The target is the heterocyst frequency control protein PatD from cyanobacteria: MSIDAFRQSYAALHQQLEQFQAIAVQDDPQWMRTSFARIQQDFQQIVQQFDAIDLPHPIPACQTEISKQLRLLGMDVMYLQAARLSTTADNRRSQLLDRVEMLKGFCETVLSAISAEPT

The starting binder is a 126-residue nanobody: QVQLVESGGGPVEAGGSLRLSCAASGRISGNLVLAWFRQAPGKEREFLSVLPWQSDFTSIADSVKGRFTMSRDPAKITVYLQMNGLKPEDTAVYYCAASHRFNLGKMSNPGVYDDWGQGTQVTVSS

Backbone model:
């Protein structure tokens, strides 16, 4: 159980968010639900498996925010799939994509913090 | 382009408090990131704090941690810098800055921000 395994798990999560982003652009509801469920599961596994590791600031705060934003992303997926009008769907897809970019930014923050020597 | 307007600066006695506001308008994206910087005479711009707009997450520079806090008003596109325990060395022009890409490791660099306010002067007398 190591920092290298933790880093690899976050790099994989970042990659999954990129893949989800591509799926959301293609508007494939089944793939979106499947990809989102995988992201959510993998994030929960990171938190559980690395609970004993002493994580440097700002990583714990980033993980709290990622958890919140993933819950909101799940709502975005549901609202997009419920949209009946193309303009409503476009607006909801735009909001969903913006949240994915923010989630990628938090993952990048965690990855950068792991690479820097702690104070 | 994001237009940024700071307000709330002015003279204040040492030990006092001020709350700065920055109102954002124009082309607002869900990726908006807002930050506070300051620049004292003869010094480089100093990073103070950053907030990705769709989040309550904030990061505060160590030099002002415990005295300054950043917050937002969810009802408008406005962020605040609450400054407590002000000292003469806090005298500076305070700037709001905007970016559309959040990466905390880079957010202390003024060069990553595309839009800046005109600044608001804070003068702390002893």
């Amino acid at each position: 159980m190591s920092i290298d395994a933790f880093r690899q798990s976050y790099a994989a999560l970042h990659q999954q968010l990129e893949q989800f982003q591509a799926i959301a652009v293609q508007d494939d509801p089944q793939w979106m639900r499947t990809s989102f469920a995988r992201i959510q599961q993998d994030f929960q596994q990171i938190v559980q498996q690395f609970d004993a590791i002493d994580l440097p600031h700002p990583i714990p705060a980033c993980q709290t925010e990622i958890s919140k934003q993933l819950r909101l992303l799940g709502m975005d997926v549901m609202y997009l799939q419920a949209a009946r009008l193309s303009t409503t769907a476009d607006n909801r897809r735009s909001q969903l994509l913006d949240r994915v970019e923010m989630l990628k930014g938090f993952c990048e923050t965690v990855l950068s913090a792991i690479s820097a020597e702690p104070t | 382009q994001v237009q940024l307007v700071e307000s709330g600066g002015g003279p204040v006695e040492a030990g006092g408090s001020l709350r700065l506001s920055c109102a954002a308008s124009g082309r607002i994206s869900g990726n908006l990131v807002l930050a506070w910087f300051r620049q004292a005479p003869g010094k480089e711009r100093e990073f103070l704090s950053v907030l990705p707009w769709q989040s309550d997450f904030t990061s505060i520079a160590d030099s002002v941690k415990g005295r300054f806090t950043m917050s937002r008003d969810p009802a408008k596109i406005t962020v605040y810098l609450q400054m407590n325990g002000l000292k003469p060395e806090d005298t500076a022009v305070y700037y709001c800055a905007a970016s559309h890409r959040f990466n905390l490791g880079k957010m202390s660099n003024p060069g990553v921000y595309d839009d800046w306010g005109q600044g608001t002067q804070v003068t702390v007398s002893s």

Residues are numbered sequentially along each chain, not by an antibody scheme. The site is mostly helical, and the nanobody meets it with all three CDR loops. CDR1 lies against the target's Asp98. CDR2 reaches charged Glu65 and Lys68, along with a hydrophobic patch that includes Ala61, Met102 and Phe106. CDR3 covers the target's Gly105, Phe106 and Thr109 and extends to Pro58 in a loop.

All structures and effects here come from comparing computed models, and none is measured. Each variant is judged against the baseline, the best design up to that point.

With D56Y, predicted binding is worse than that of the baseline. Asp56 in CDR2 forms a salt bridge with the target's Lys68, while the tyrosine variant cannot be placed reliably on the target. Tyrosine removes the negative charge and adds a bulky ring, and either could be responsible. Asp56 stays.

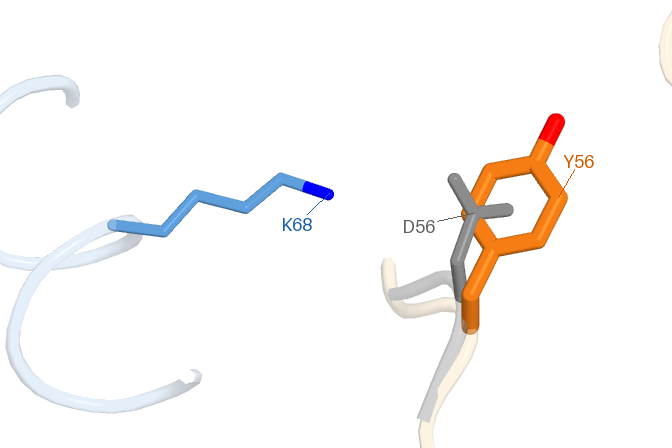
D56Y beside the target's Lys68, with the old side chain in gray, the new one in orange and target residues in blue. These views use one predicted model apiece and draw its polar contacts as dashes; the description keeps to bonds found in a majority of the models.

In comparison to the baseline, the binder carrying L104V shows a loss of predicted affinity. Leu104 in CDR3 rests against the target's Pro58 and Thr109, and its backbone hydrogen-bonds to Thr109. The valine model has no dependable binding position. Valine is hydrophobic too, but it is shorter and branches next to the backbone, so it may lack the necessary reach. Leucine is retained.

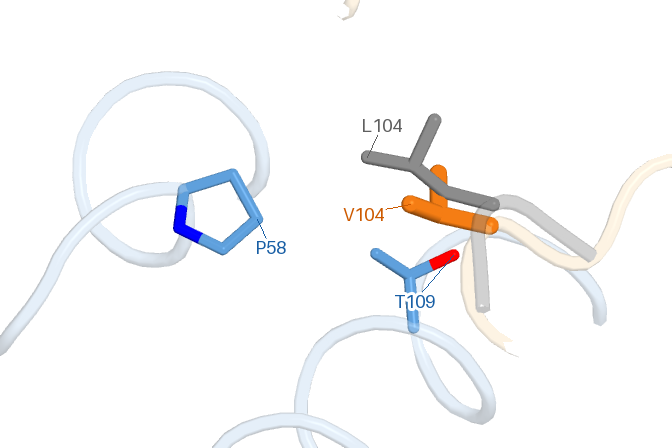
L104V with the target's Pro58 and Thr109.

Carrying N31R, the binder is improved in modelled binding. Asn31 in CDR1 simply leans on the target's Asp98. Arginine keeps that contact, adds a salt bridge to Asp98 and extends to Glu101. A long, positive side chain suits this acidic stretch, which probably outweighs the contact lost between the binder's Phe57 and the target's Cys62. N31R enters the baseline.

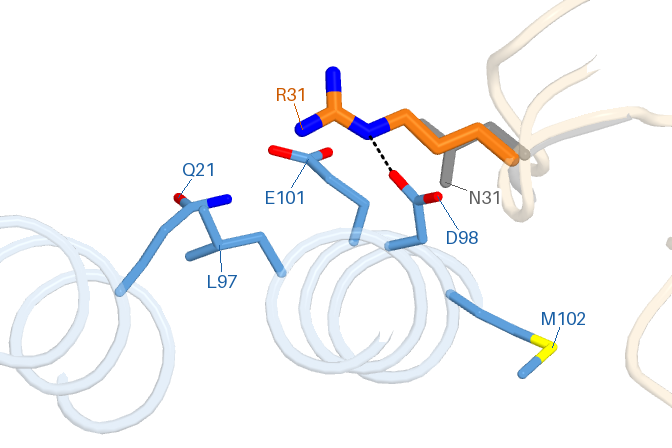
N31R among the target's Gln21, Leu97, Asp98, Glu101 and Met102.

The binder bearing P52M is predicted to engage the target less tightly than the baseline does. Pro52 in CDR2 only grazes the target's Phe106, and with methionine the complex is too uncertain to read. So slight a contact hardly explains the loss, although proline restricts the backbone and may help shape the loop. The mutation is dropped.

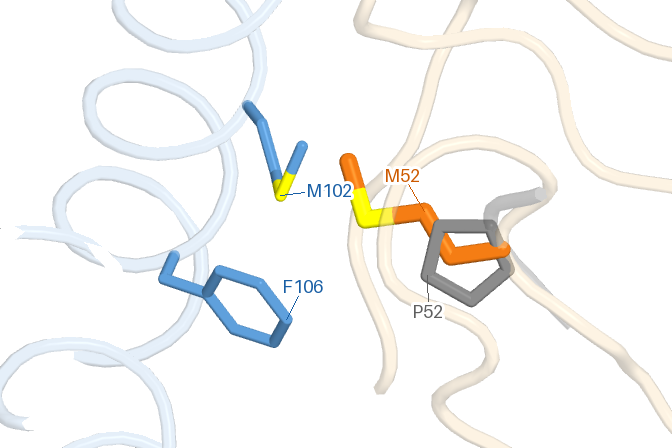
P52M near the target's Met102 and Phe106.

Following L104S, the modelled complex shows impaired binding. Serine still touches the target's Thr109 and hydrogen-bonds to it, but gives up leucine's contact with Pro58. Elsewhere, the binder's Phe57 regains the target's Cys62, and the binder's Asn103 forms a hydrogen bond to the target's Glu108, yet these do not compensate. Together, the serine and valine results suggest that this position benefits from a longer hydrophobic side chain, and Leu104 remains.

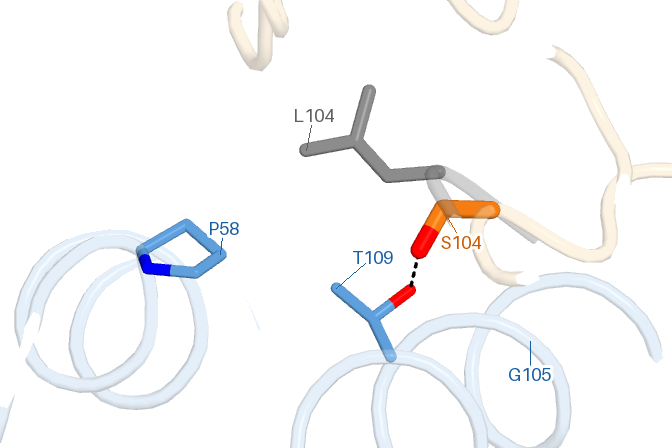
L104S with the target's Pro58, Gly105 and Thr109.

R101V appears largely inconsequential for predicted binding. At this CDR3 position, neither arginine nor valine makes a consistent contact with the target. That probably explains why so big a change in size and charge matters so little: belonging to a CDR does not put a residue in the interface. The baseline keeps its arginine.

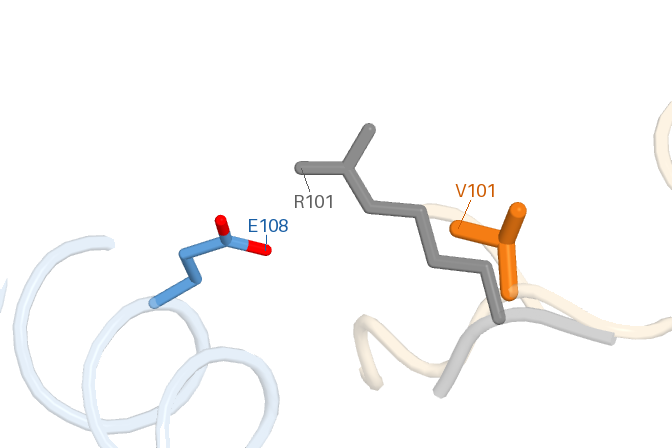
R101V and the target's Glu108.

With F57M, predicted binding is better than that of the baseline. Methionine in CDR2 lies against the same target residues as the phenylalanine it replaces, Ala61, Glu65 and Phe106, while the binder's Leu104 loses its packing against the target's Thr109. These contacts do not account for the gain. Possibly a flexible chain fits the helical surface more comfortably than a rigid ring. F57M is carried forward alongside N31R.

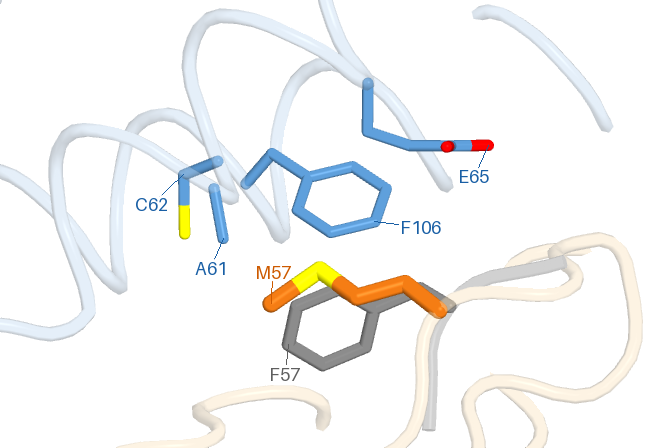
F57M against the target's Ala61, Cys62, Glu65 and Phe106.

Relative to this baseline, the binder carrying S55A shows a large loss of predicted affinity. Ser55 in CDR2 sits against the target's Glu65 and hydrogen-bonds to it, whereas the alanine variant finds no convincing placement. Alanine is serine without the hydroxyl, so the comparison points to that group and its bond to the carboxylate. Ser55 is kept.

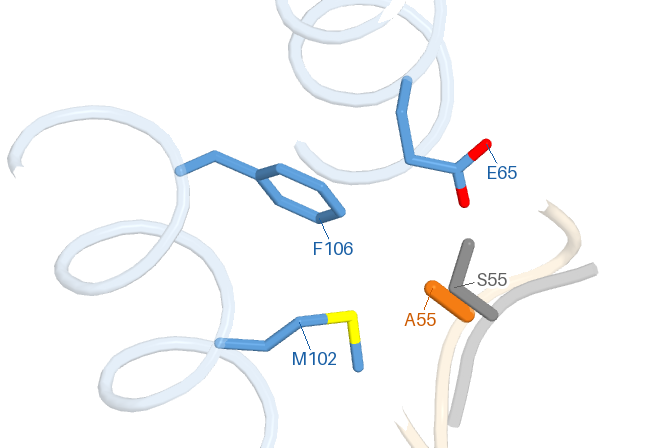
S55A with the target's Glu65, Met102 and Phe106.

Carrying R31N, which restores the original asparagine, the binder is severely impaired in modelled binding. In the current baseline, Arg31 has shifted: it lies along the target's Glu101, hydrogen-bonds to that residue's backbone and forms salt bridges with Glu101 and Glu108, despite the like charge of Lys104 nearby. Asparagine gives no trustworthy arrangement of the complex. It is short and neutral, so it presumably cannot replace these interactions, and arginine stays.

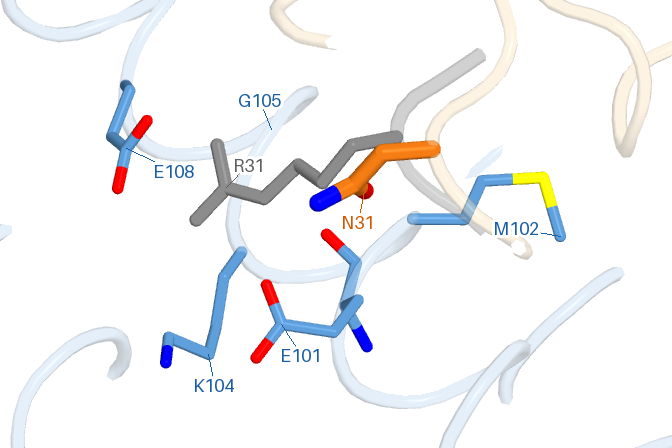
R31N laid onto the earlier design's pose, with the target's Glu101, Met102, Lys104, Gly105 and Glu108.

The binder bearing G30Y is expected to engage the target far less tightly than the baseline does. Gly30 in CDR1 hydrogen-bonds through its backbone to the target's Asp98, and with tyrosine the binding position becomes unclear. Glycine has no side chain and can adopt backbone angles that strain other residues, so a large ring may crowd the approach or distort the loop. The baseline is unchanged.

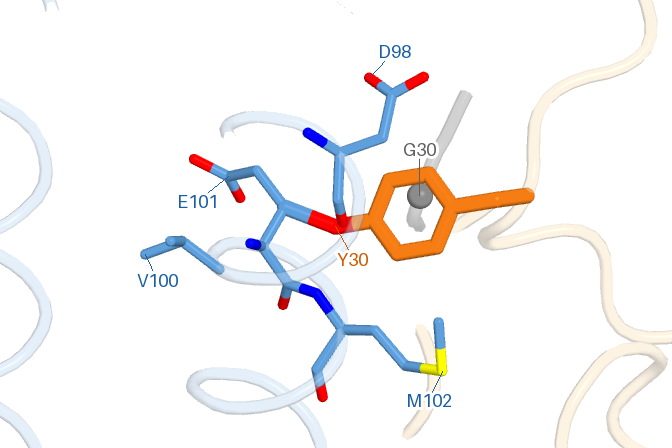
G30Y near the target's Asp98, Val100, Glu101 and Met102.

Following S55K, the modelled complex shows greatly impaired binding. Lysine might seem a natural partner for the target's Glu65, but serine's hydrogen bond gives way to a model with no well-defined interface. The likely problem is geometry, since a long chain would carry its charge well past the spot the hydroxyl occupies. Serine remains.

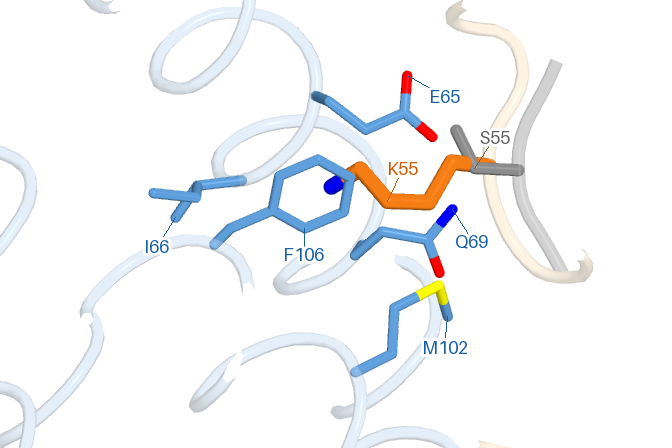
S55K laid onto the earlier design's pose, with the target's Glu65, Ile66, Gln69, Met102 and Phe106.

G105V appears beneficial to predicted binding. The binder's Gly105, in CDR3, only brushes the target's Thr109. Valine reaches the target's Pro58, Ser112 and Ala113, and the neighboring Leu104 of the binder settles back against Thr109. A compact hydrophobic group seems to fill space that glycine leaves empty among these small residues. G105V joins N31R and F57M in the baseline.

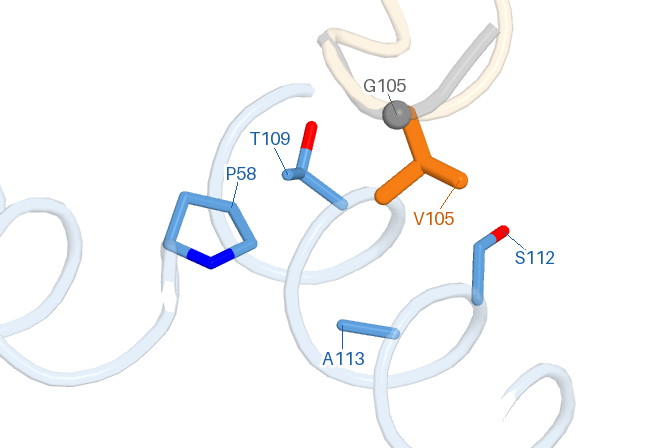
G105V with the target's Pro58, Thr109, Ser112 and Ala113.

With P52M on this newer background, predicted binding is far worse than that of the baseline. Pro52 now rests against the target's Phe106, and methionine touches both Phe106 and Met102. However, the binder loses the hydrogen bonds from Gly30 to the target's Asp98 and from Ser55 to its Glu65, as well as Met57's contact with its Cys62. The larger residue seems to gain local packing by disturbing the surrounding fit, which could also explain the earlier result. Proline stays.

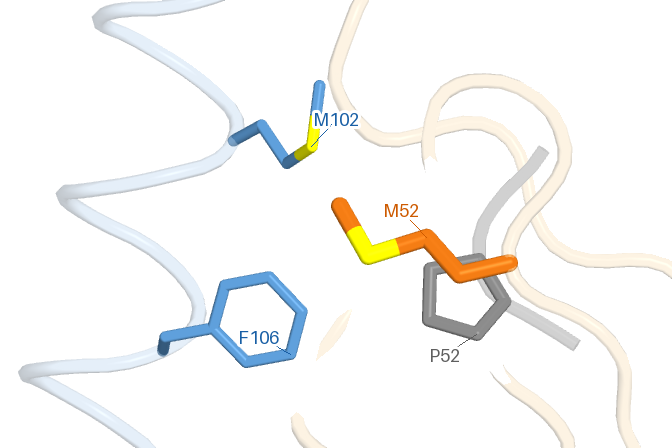
P52M beside the target's Met102 and Phe106.

In comparison to the baseline that now includes Val105, the binder carrying G30Y shows a steep loss of predicted affinity. Glycine's backbone bond to the target's Asp98 is present beforehand, and the tyrosine variant again has no credible placement. The gain in CDR3 evidently does not make CDR1 more tolerant of this ring, and Gly30 is retained.

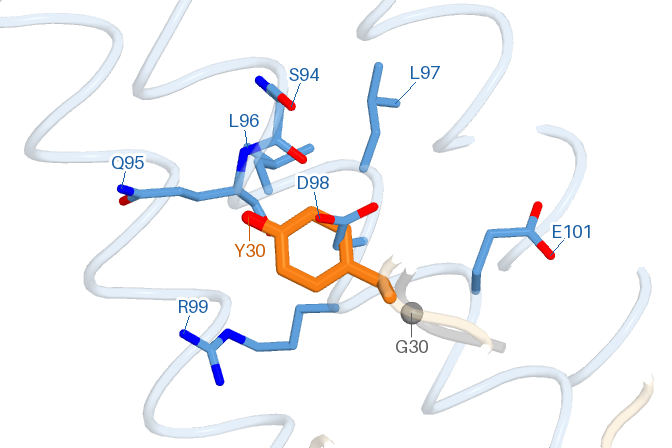
G30Y laid onto the earlier design's pose, with target residues Ser94 through Arg99 and Glu101.

Carrying S29Q, the binder is essentially unchanged in modelled binding. Serine and glutamine at this CDR1 position both make only glancing contact with the target's Asp98. The binder's Leu104 picks up a contact with the target's Phe106, without evident benefit. Position 29 probably lies at the rim of the interface, where a longer polar chain has room. The mutation is not adopted.

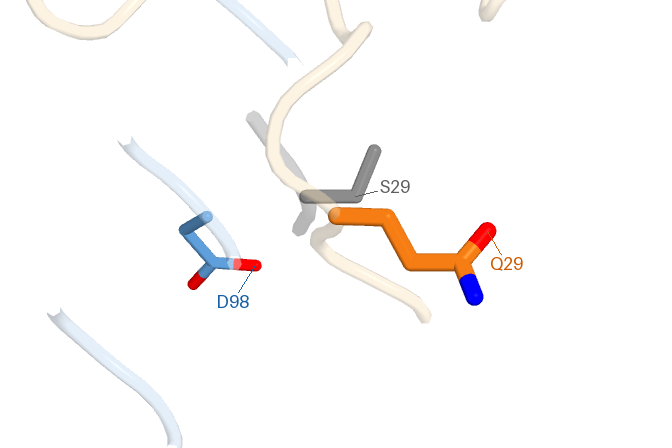
S29Q near the target's Asp98.

The binder bearing S55V is predicted to engage the target much less tightly than the baseline does. Valine touches the target's Glu65, Met102 and Phe106 but cannot make serine's hydrogen bond to Glu65. The binder's Pro52, Met57 and Phe102 also lose contact with the target's Phe106, Cys62 and Met102, respectively. Alanine, lysine and valine all lack a hydroxyl close to the backbone, which is the simplest explanation for their shared outcome. Ser55 stays.

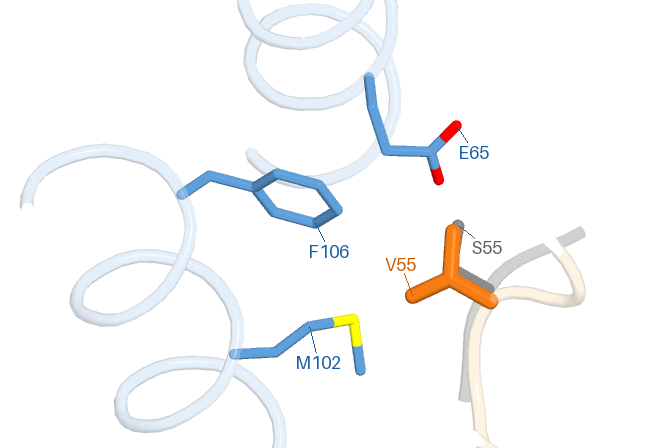
S55V with the target's Glu65, Met102 and Phe106.

The best design overall carries N31R+F57M+G105V. It is predicted to bind far better than the starting nanobody, although confidence in its modelled interface is only moderate.

Its sequence is: QVQLVESGGGPVEAGGSLRLSCAASGRISGRLVLAWFRQAPGKEREFLSVLPWQSDMTSIADSVKGRFTMSRDPAKITVYLQMNGLKPEDTAVYYCAASHRFNLVKMSNPGVYDDWGQGTQVTVSS

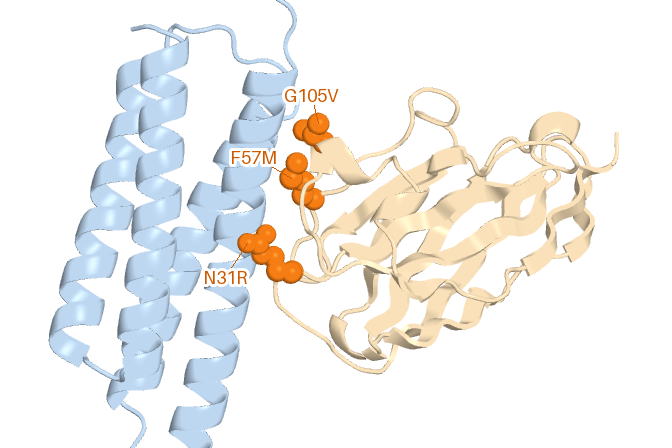
The whole final complex, with the target in pale blue, the binder in pale orange and the side chains that differ from the start as orange spheres.

For this target, the predictions favor a hydrophobic center held between precisely placed polar contacts. In CDR1, they favor glycine at position 30, with its backbone bonded to the target's Asp98, and a long, positive arginine at 31 facing the target's Glu101 and Glu108. In CDR2, they favor proline at 52 against the target's Phe106, a serine hydroxyl at 55 for its Glu65, and flexible methionine at 57 over its Ala61, Cys62 and Phe106. Aspartate is preferred to tyrosine at 56, although the salt bridge to the target's Lys68 is not seen in the final model.

In CDR3, the predictions favor leucine at 104 against the target's Thr109 and compact, hydrophobic valine at 105 among its Pro58, Ser112 and Ala113. The binder's Gln54 and Phe102 also contact the hydrophobic center, and its Asn103 hydrogen-bonds to the target's Ser112, but no variant tests them. Binder positions 29 and 101 tolerate the substitutions tried and gain nothing from them.

The models argue against adding bulk at binder positions 30 and 52, shortening the side chains at 31 and 104, and giving up the hydroxyl at 55, even for a charge that complements the target. They favor extra packing where it fills free space and leaves the existing hydrogen bonds intact.